# Fitting a helical minibinder to a bacterial creatininase family protein

How do you bind a surface where oily and charged side chains sit side by side? Covering nonpolar groups frees them from water, but covering a charge carries a cost unless it finds a partner. That was the problem posed by this mostly helical site on our target, a bacterial creatininase family protein.

Here is the target: MRYELMFPDQIREAIDKNTPVALALGVLEYHGEHLCPGVDTLVVQRALEMLEDDMELIVLPPFYYGAGSYAVAGPERKGGVHIDAETLNKFARQLFYNLLRIGFRNVYVFFHHQSENFVSGMPTDLAFRLAAKQEIFAFIENEKGDGWWGEDTASANYYEEHDSGTDPFSWIRVEPFMSGEAQKQWPIDHAGEQETSLMMAFAPDGVDMKRFDGKQWYAQSAVKANMDYANKAKAFILDDLKKRMSK

And here is the starting minibinder, 69 residues long: DPFDALLRLLLSVSRRSRRNGDSEEETSRGFFAVAMRALRVFDELDDPFGFFAFLRRFREVEEDFRRRR

Co-folded model of the target and the binder:
């Protein structure tokens, strides 16, 4: 269910049911001539849209304006957009504060990036993760007062609640789109075999191999992209996302 | 001790920013970089409690720096 199309009584019902709320997080970045700049956000958004048919799920409007740093190309005539991580953190803090005020307590932010393992993170994902922790902490301090964290009863069950995912700091989860297991099976690249195949599965309207020019060192493996790769990765990723949000 | 190492870094950033006469934006970037590093350190340790204890100290240092400005 798309959040921006929900009537207020549907929103209240979803809050009462603790329905998962998901945001696709990415960046507009050059991905060679054969892929659109929205790869990072589109693979996540389209996967979430497919899951709307299989589970109760609220999908927020996707976020495309992450930190690209122009690492693979300057913006001139290539379509990349860079927003710095500090600005993204301020935006995310306000977004998360409002989601908590609305009443949501089961929020997922799924991000995809192209050049590093998700343990290290890109500035976009870290800016949002920091914002989630900052706003949850501030929200609870506003309700319980300063020093609540140090109260014996407040911390007594924390590690048990943290291990079970019932602690307040799990209200907003900022997580990689592809789990560590998925990344081992389908190694992260930039506009190569992996991302081109993922786009074939999730957002084929953003792929045109007739436009491939072979000029980007990082995209050479894109010629290996294929539907067998795409379908296996898609099936695994969709099943994994559904399980992660159904806890 | 990773908590102490991060706190020393935070205080070093605060002192350097004041010594250099950094703009508000330059100062904010410096503090933000420390917060980002702390997030990664405590994530790797699987210690969200340690991170929130650090974030409380971080807020105190940031507020003190801005008060003296």
């Amino acid at each position: 269910m798309r959040y921006e199309l929900m009537f207020p009584d549907q929103i209240r019902e979803a809050i009462d049911k603790n329905t998962p709320v998901a945001l696709a997080l990415g960046v507009l970045e050059y991905h060679g001539e054969h892929l659109c700049p929205g790869v990072d956000t589109l693979v996540v958004q389209r996967a979430l849209e497919m899951l709307e048919d299989d589970m109760e799920l609220i999908v927020l409007p996707p976020f495309y304006y992450g930190a690209g740093s122009y690492a693979v190309a300057g913006p001139e005539r290539k379509g990349g957009v860079h927003i710095d991580a500090e600005t993204l953190n301020k935006f995310a803090r306000q977004l998360f504060y409002n989601l908590l005020r609305i009443g949501f307590r089961n929020v997922y932010v799924f991000f995809h990036h192209q050049s590093e393992n998700f343990v290290s993170g890109m500035p976009t994902d870290l800016a949002f993760r920091l914002a989630a922790k900052q706003e949850i902490f501030a929200f609870i301090e506003n309700e319980k007062g300063d020093g609540w964290w140090g109260e014996d009863t407040a911390s007594a069950n924390y590690y048990e609640e943290h291990d079970s995912g019932t602690d307040p700091f799990s209200w907003i989860r900022v997580e990689p789109f592809m789990s560590g297991e998925a990344q081992k099976q389908w190694p992260i690249d930039h506009a190569g075999e992996q991302e081109t195949s993922l786009m074939m599965a999730f957002a084929p309207d953003g792929v045109d191999m007739k436009r491939f020019d072979g000029k980007q060192w990082y995209a050479q493996s894109a010629v290996k992209a294929n539907m067998d790769y795409a379908n296996k990765a898609k099936a695994f990723i969709l099943d994994d996302l559904k399980k992660r949000m159904s806890k | 001790d990773p908590f102490d190492a991060l706190l020393r870094l935070l205080l070093s950033v605060s002192r350097r920013s004041r010594r250099n006469g950094d703009s508000e934006e330059e100062t904010s970037r410096g503090f933000f970089a420390v917060a980002m590093r702390a997030l990664r350190v405590f994530d790797e340790l699987d210690d969200p409690f340690g991170f929130f204890a650090f974030l409380r100290r971080f807020r105190e240092v940031e507020e003190d720096f801005r008060r003296r400005r």

Every structure and outcome here was computed, and none was measured at the bench. Each mutant was made from the best design so far, which I'll call the reference, and compared with it.

## Leu55Tyr

We began with Leu55Tyr, in the binder's third helix. The starting design could not be placed reliably on the target, so the leucine had no contacts we could trust.

The predicted gain was large, and this mutant became the reference. Tyr55 lay against the target's Gln134 and Phe137. Its broad ring probably offered them a better surface than leucine had, helping the binder settle.

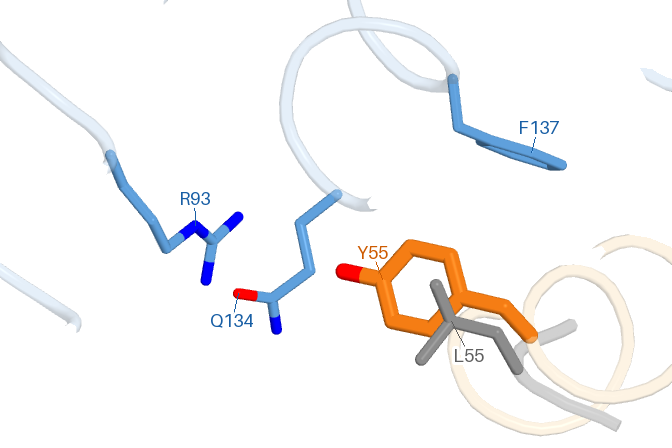
Leu55Tyr, with the old side chain in gray, the new one in orange and target residues Arg93, Gln134 and Phe137 in blue. Throughout, dashed lines are the polar contacts of just the one model drawn; only those that persist from model to model count as bonds in the text.

## Arg29Ser

In the second helix, Arg29Ser replaced an arginine that made a backbone hydrogen bond to the target's Glu86.

The prediction hardly moved, and the reference stayed. Serine also hydrogen-bonded to Glu86, while the binder's Arg59 picked up target Phe137. One polar link seems to have stood in for another.

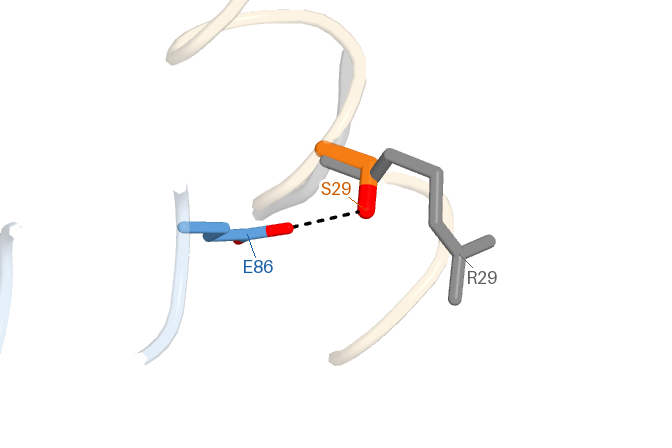
Arg29Ser beside target Glu86.

## Arg40Val

Further along that helix, Arg40Val removed an arginine that rested against the target's Leu126.

This mutant was expected to be a stronger binder, and it was carried forward. Valine only grazed Leu126, and the binder's Arg29 lost its hydrogen bond to Glu86, so the contacts don't explain the gain. Perhaps a small, uncharged group was easier to accommodate beside a leucine.

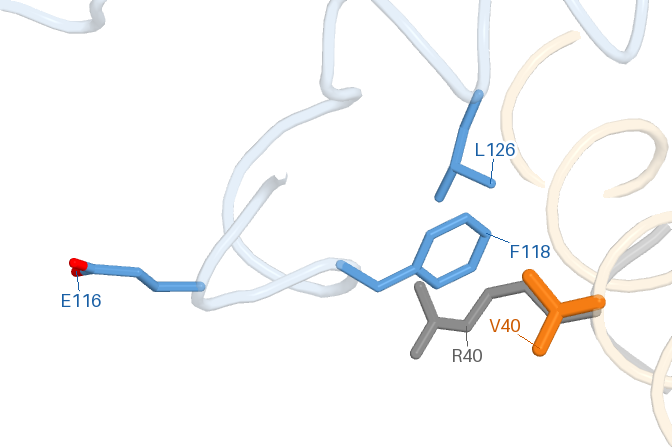
Arg40Val with target Glu116, Phe118 and Leu126.

## Phe51Leu

Phe51Leu changed a third-helix ring that touched both Leu130 and Lys133 of the target.

The edit was predicted to be very damaging and was dropped. Leucine kept Lys133 but no longer reached Leu130, and the binder's Leu39 lost touch with Lys133. Being hydrophobic was apparently not enough here without the ring's reach and shape.

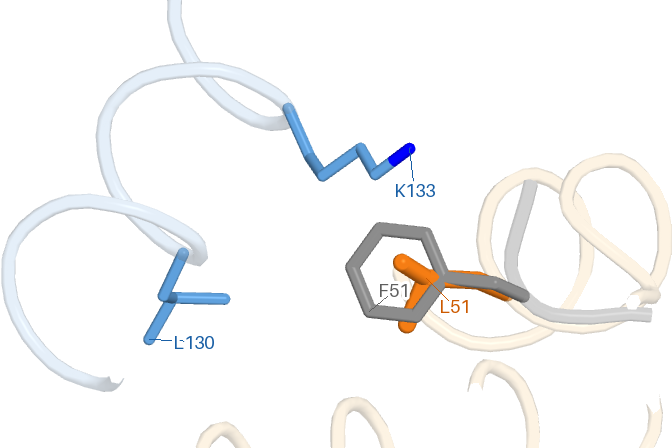
Phe51Leu with target Leu130 and Lys133.

## Arg29Ser, with Val40 in place

Arg29Ser then came up again, in a reference whose Arg29 only brushed the target's Glu86.

It scored about level, and arginine stayed. Ser29 hydrogen-bonded to Glu86 through both backbone and side chain, and the binder's Phe49 reached target Ser155. Such hydrogen bonds may do little more than replace those made with water.

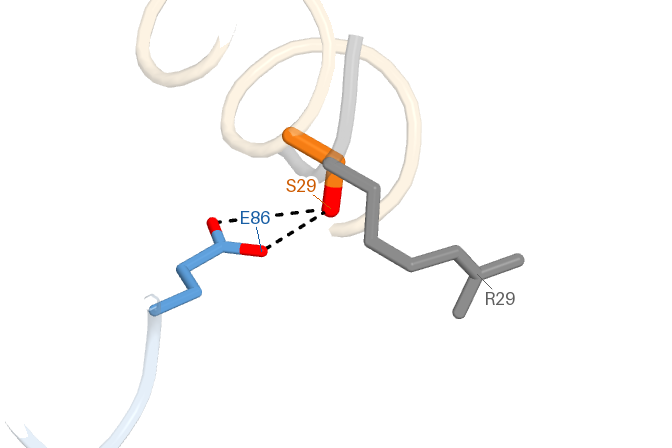
Arg29Ser and the target's Glu86.

## Phe49Arg

Early in the third helix, Phe49Arg replaced a ring nestled among the target's Trp149, Tyr158 and Tyr159.

The result was a predicted loss, so phenylalanine was retained. Arginine held on to Tyr159 alone, suggesting that this aromatic cluster was better served by a ring than by a flexible, charged chain.

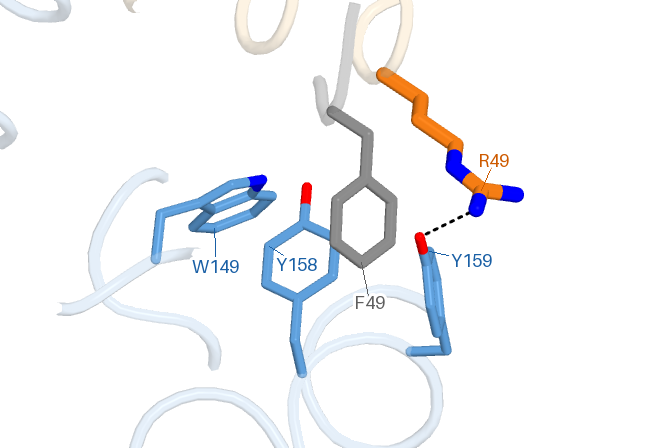
Phe49Arg with target Trp149, Tyr158 and Tyr159.

## Leu39Thr

Back in the second helix, Leu39Thr altered a leucine that contacted the target's Leu126, Arg129, Leu130 and Lys133.

This was predicted to strengthen binding, and it gave us a new reference. Threonine kept only Arg129 and Lys133, while the binder's Pro48 met target Phe169. A smaller, more polar residue may have suited those charged neighbors, or let the binder seat differently.

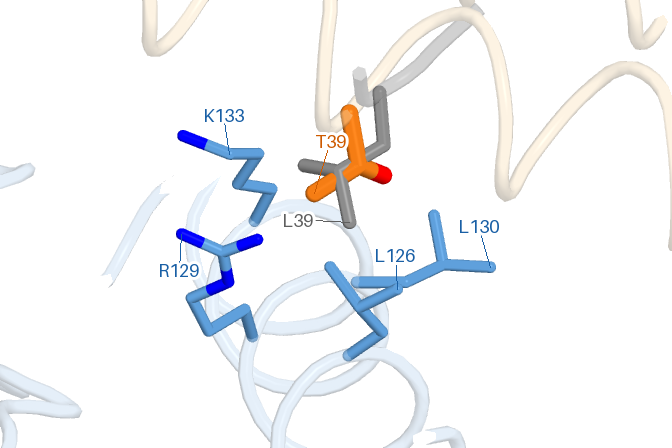
Leu39Thr with target Leu126, Arg129, Leu130 and Lys133.

## Leu7Glu

Leu7Glu put a charge in the first helix, where the leucine had no lasting contact with the target.

The edit was predicted to be tolerated, without benefit, and was not kept. Glutamate found no partner on the target either, which likely explains the indifference.

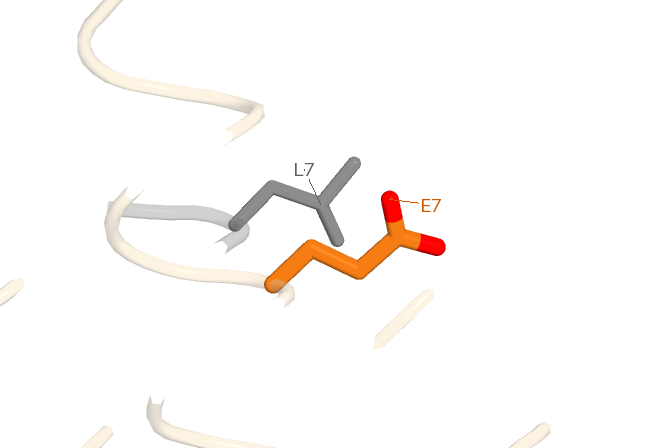
Leu7Glu, with no target residue near enough to draw.

## Phe32Leu + Phe51Gln + Arg59Val

Next came Phe32Leu + Phe51Gln + Arg59Val. In the second helix, Phe32 covered the target's Ala85, Glu86, Asn89 and Leu130. In the third, Phe51 met Leu130 and Lys133, while Arg59 lay against Phe137 and formed a salt bridge with Glu141.

The mutant scored far below the reference and was discarded. It no longer had a dependable position on the target. Losing both rings around Leu130 is a plausible cause, but we can't separate that from losing the salt bridge.

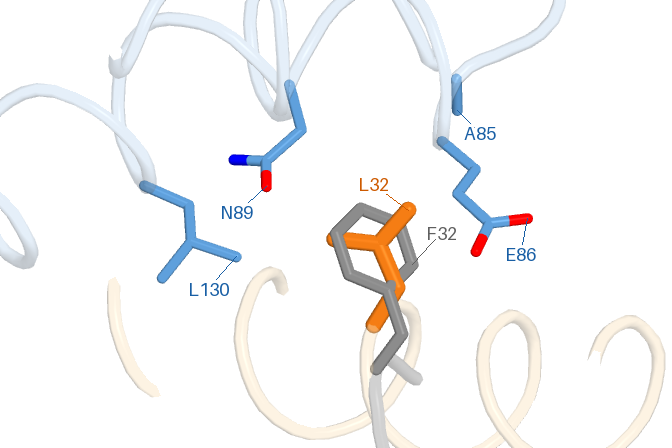
Phe32Leu with target Ala85, Glu86, Asn89 and Leu130.

## Asp22Ala

Asp22Ala trimmed a binder loop residue that made no consistent contact with the target.

Predicted binding was essentially unchanged, so the reference stood. Alanine stayed clear of the target too. The binder's Ala53 gained a contact with target Trp149, apparently too little to matter.

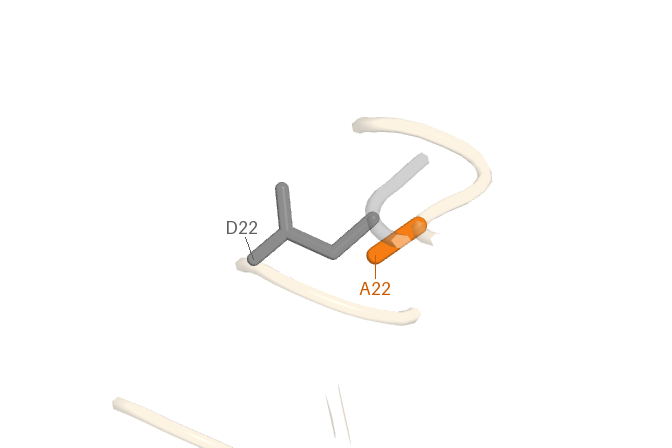
Asp22Ala, with no target residue within drawing range.

## Ser28Arg + Gly30Ala + Ala35Leu

Ser28Arg + Gly30Ala + Ala35Leu all fell in the second helix. Ser28 hydrogen-bonded to the target's Glu86, Gly30 had no regular partner there, and Ala35 touched Leu130.

Together they were predicted to be advantageous, and all were carried forward. Arg28 lay along Glu86 and formed a salt bridge with it, though close to the like charge of target Lys90. Leu35 kept Leu130, and the binder's Phe52 gained target Ile136. Ala30 stayed off the interface but may have steadied the helix. The ion pair and the bulkier leucine could also have helped, and no single edit can claim the credit.

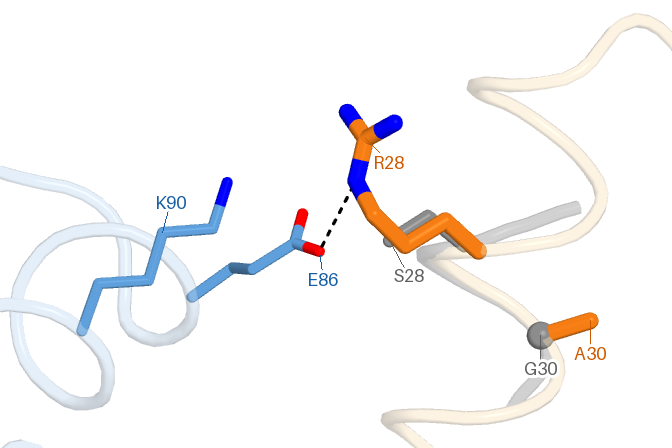
Ser28Arg + Gly30Ala with target Glu86 and Lys90.

## Arg66Tyr

Near the end of the third helix, Arg66Tyr replaced an arginine with no stable hold on the target.

Neither a gain nor a loss was predicted, and the edit was left behind. Tyrosine also found no partner, presumably because it sat too far away.

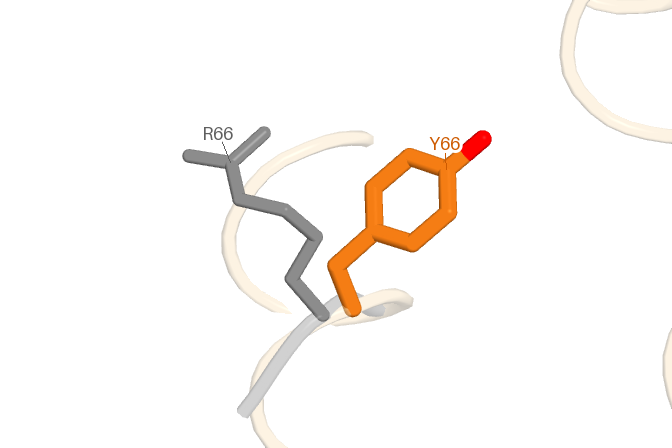
Arg66Tyr, with no target residue close enough to show.

## Phe49Arg + Phe52Arg + Ala53Phe

Phe49Arg + Phe52Arg + Ala53Phe reworked the third helix. Phe49 met the target's Trp149, Tyr158 and Tyr159; Phe52 sat among Ile136, Phe137, Trp148, Trp149 and Phe169; and Ala53 touched Trp149.

This mutant was expected to be a much weaker binder and was set aside. Arg49 kept both tyrosines and made a backbone hydrogen bond to Tyr158, but lost Trp149. Arg52 retained only Phe137 and Trp149, and Phe53 still touched just Trp149. Charges in this nonpolar patch were probably costly, although only Phe49Arg had been tried alone.

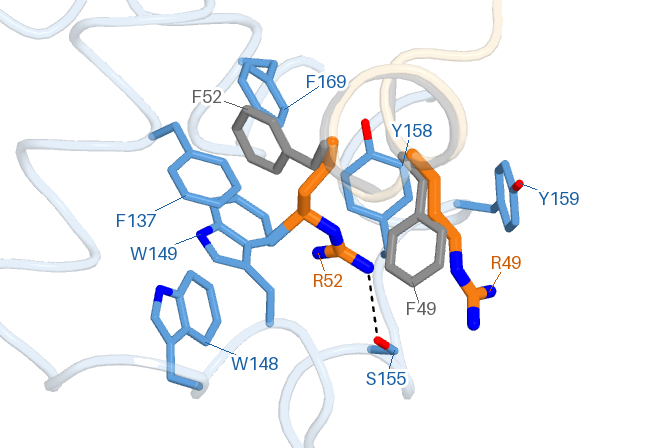
Phe49Arg + Phe52Arg with target Phe137, Trp148, Trp149, Ser155, Tyr158, Tyr159 and Phe169.

## Asp1Ser

Asp1Ser changed the binder's amino terminus, which had no persistent contact with the target.

The mutant scored on a par with the reference, which remained in place. Serine was equally unengaged, so the lost charge probably mattered little to the interface.

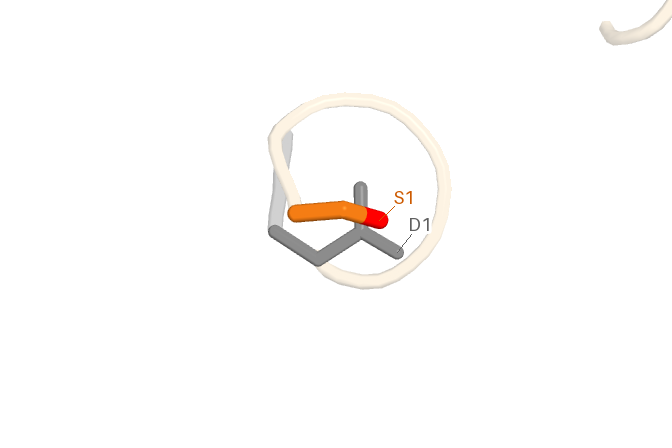
Asp1Ser, with no target residue nearby to draw.

## Phe32Ile

Phe32Ile exchanged the second-helix ring that spanned the target's Ala85, Glu86, Asn89 and Leu130.

The edit was predicted to weaken binding and was not adopted. Isoleucine reached only Asn89 and Leu130. Elsewhere, the binder's Arg56 gained target Trp149, while Phe49 lost Tyr159. The shorter, branched side chain seemingly could not cover what the ring had.

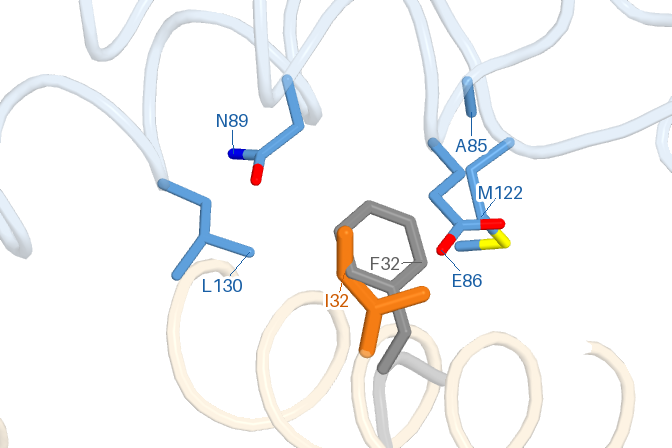
Phe32Ile with target Ala85, Glu86, Asn89, Met122 and Leu130.

## Leu35Asp

Leu35Asp replaced a second-helix leucine that leaned on the target's Leu130.

A large predicted loss followed, and leucine stayed. Aspartate still touched Leu130 and added a hydrogen bond to target Gln134, but the binder shifted. Its Arg28 no longer lay along Glu86, and Phe52 lost Trp148. Pressing a carboxylate against leucine likely cost more than the hydrogen bond returned.

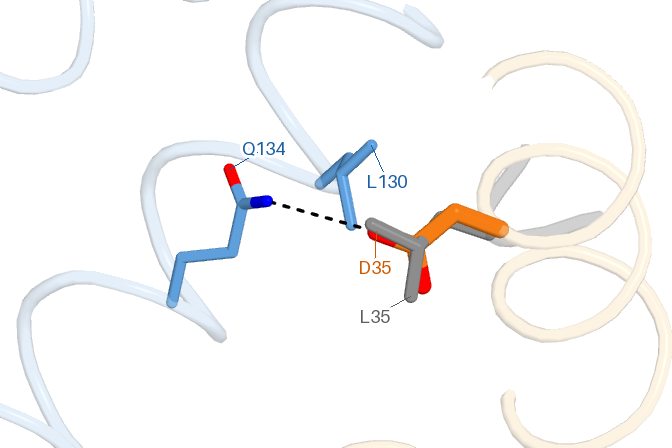
Leu35Asp with target Leu130 and Gln134.

## Leu55Tyr + Arg40Val + Leu39Thr + Ser28Arg + Gly30Ala + Ala35Leu

The best design combined these edits. It scored far above the start, and its interface was predicted with confidence.

Here is its sequence: DPFDALLRLLLSVSRRSRRNGDSEEETRRAFFAVLMRATVVFDELDDPFGFFAFYRRFREVEEDFRRRR

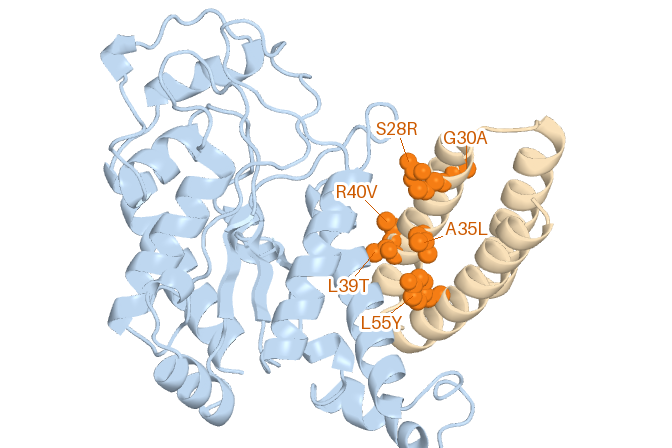
The whole final complex, with the target in pale blue, the binder in pale orange and side chains that differ from the start as orange spheres.

So what does this target want? The predictions favored aromatic rings along the binder's second and third helices: Phe32 and Phe51 around target Leu130, Phe49 among Trp149, Tyr158 and Tyr159, and Tyr55 against Gln134 and Phe137. The binder's Phe52 filled the patch around target Trp148, though it was never changed alone. Between these rings, the predictions preferred a nonpolar residue at binder position 35 and compact ones, threonine and valine, at 39 and 40.

Charges accompanied this core where they had partners: binder Arg28 with target Glu86, Asp43 with Arg129 and Lys133, and Arg59 with Glu141. Their individual worth was not isolated, and the edits at binder positions 1, 7, 22, 29 and 66 made little difference. What the predictions advised against was trading the rings at 32 or 51 for smaller aliphatic groups, or bringing a charge into the nonpolar contacts at 35 or 49.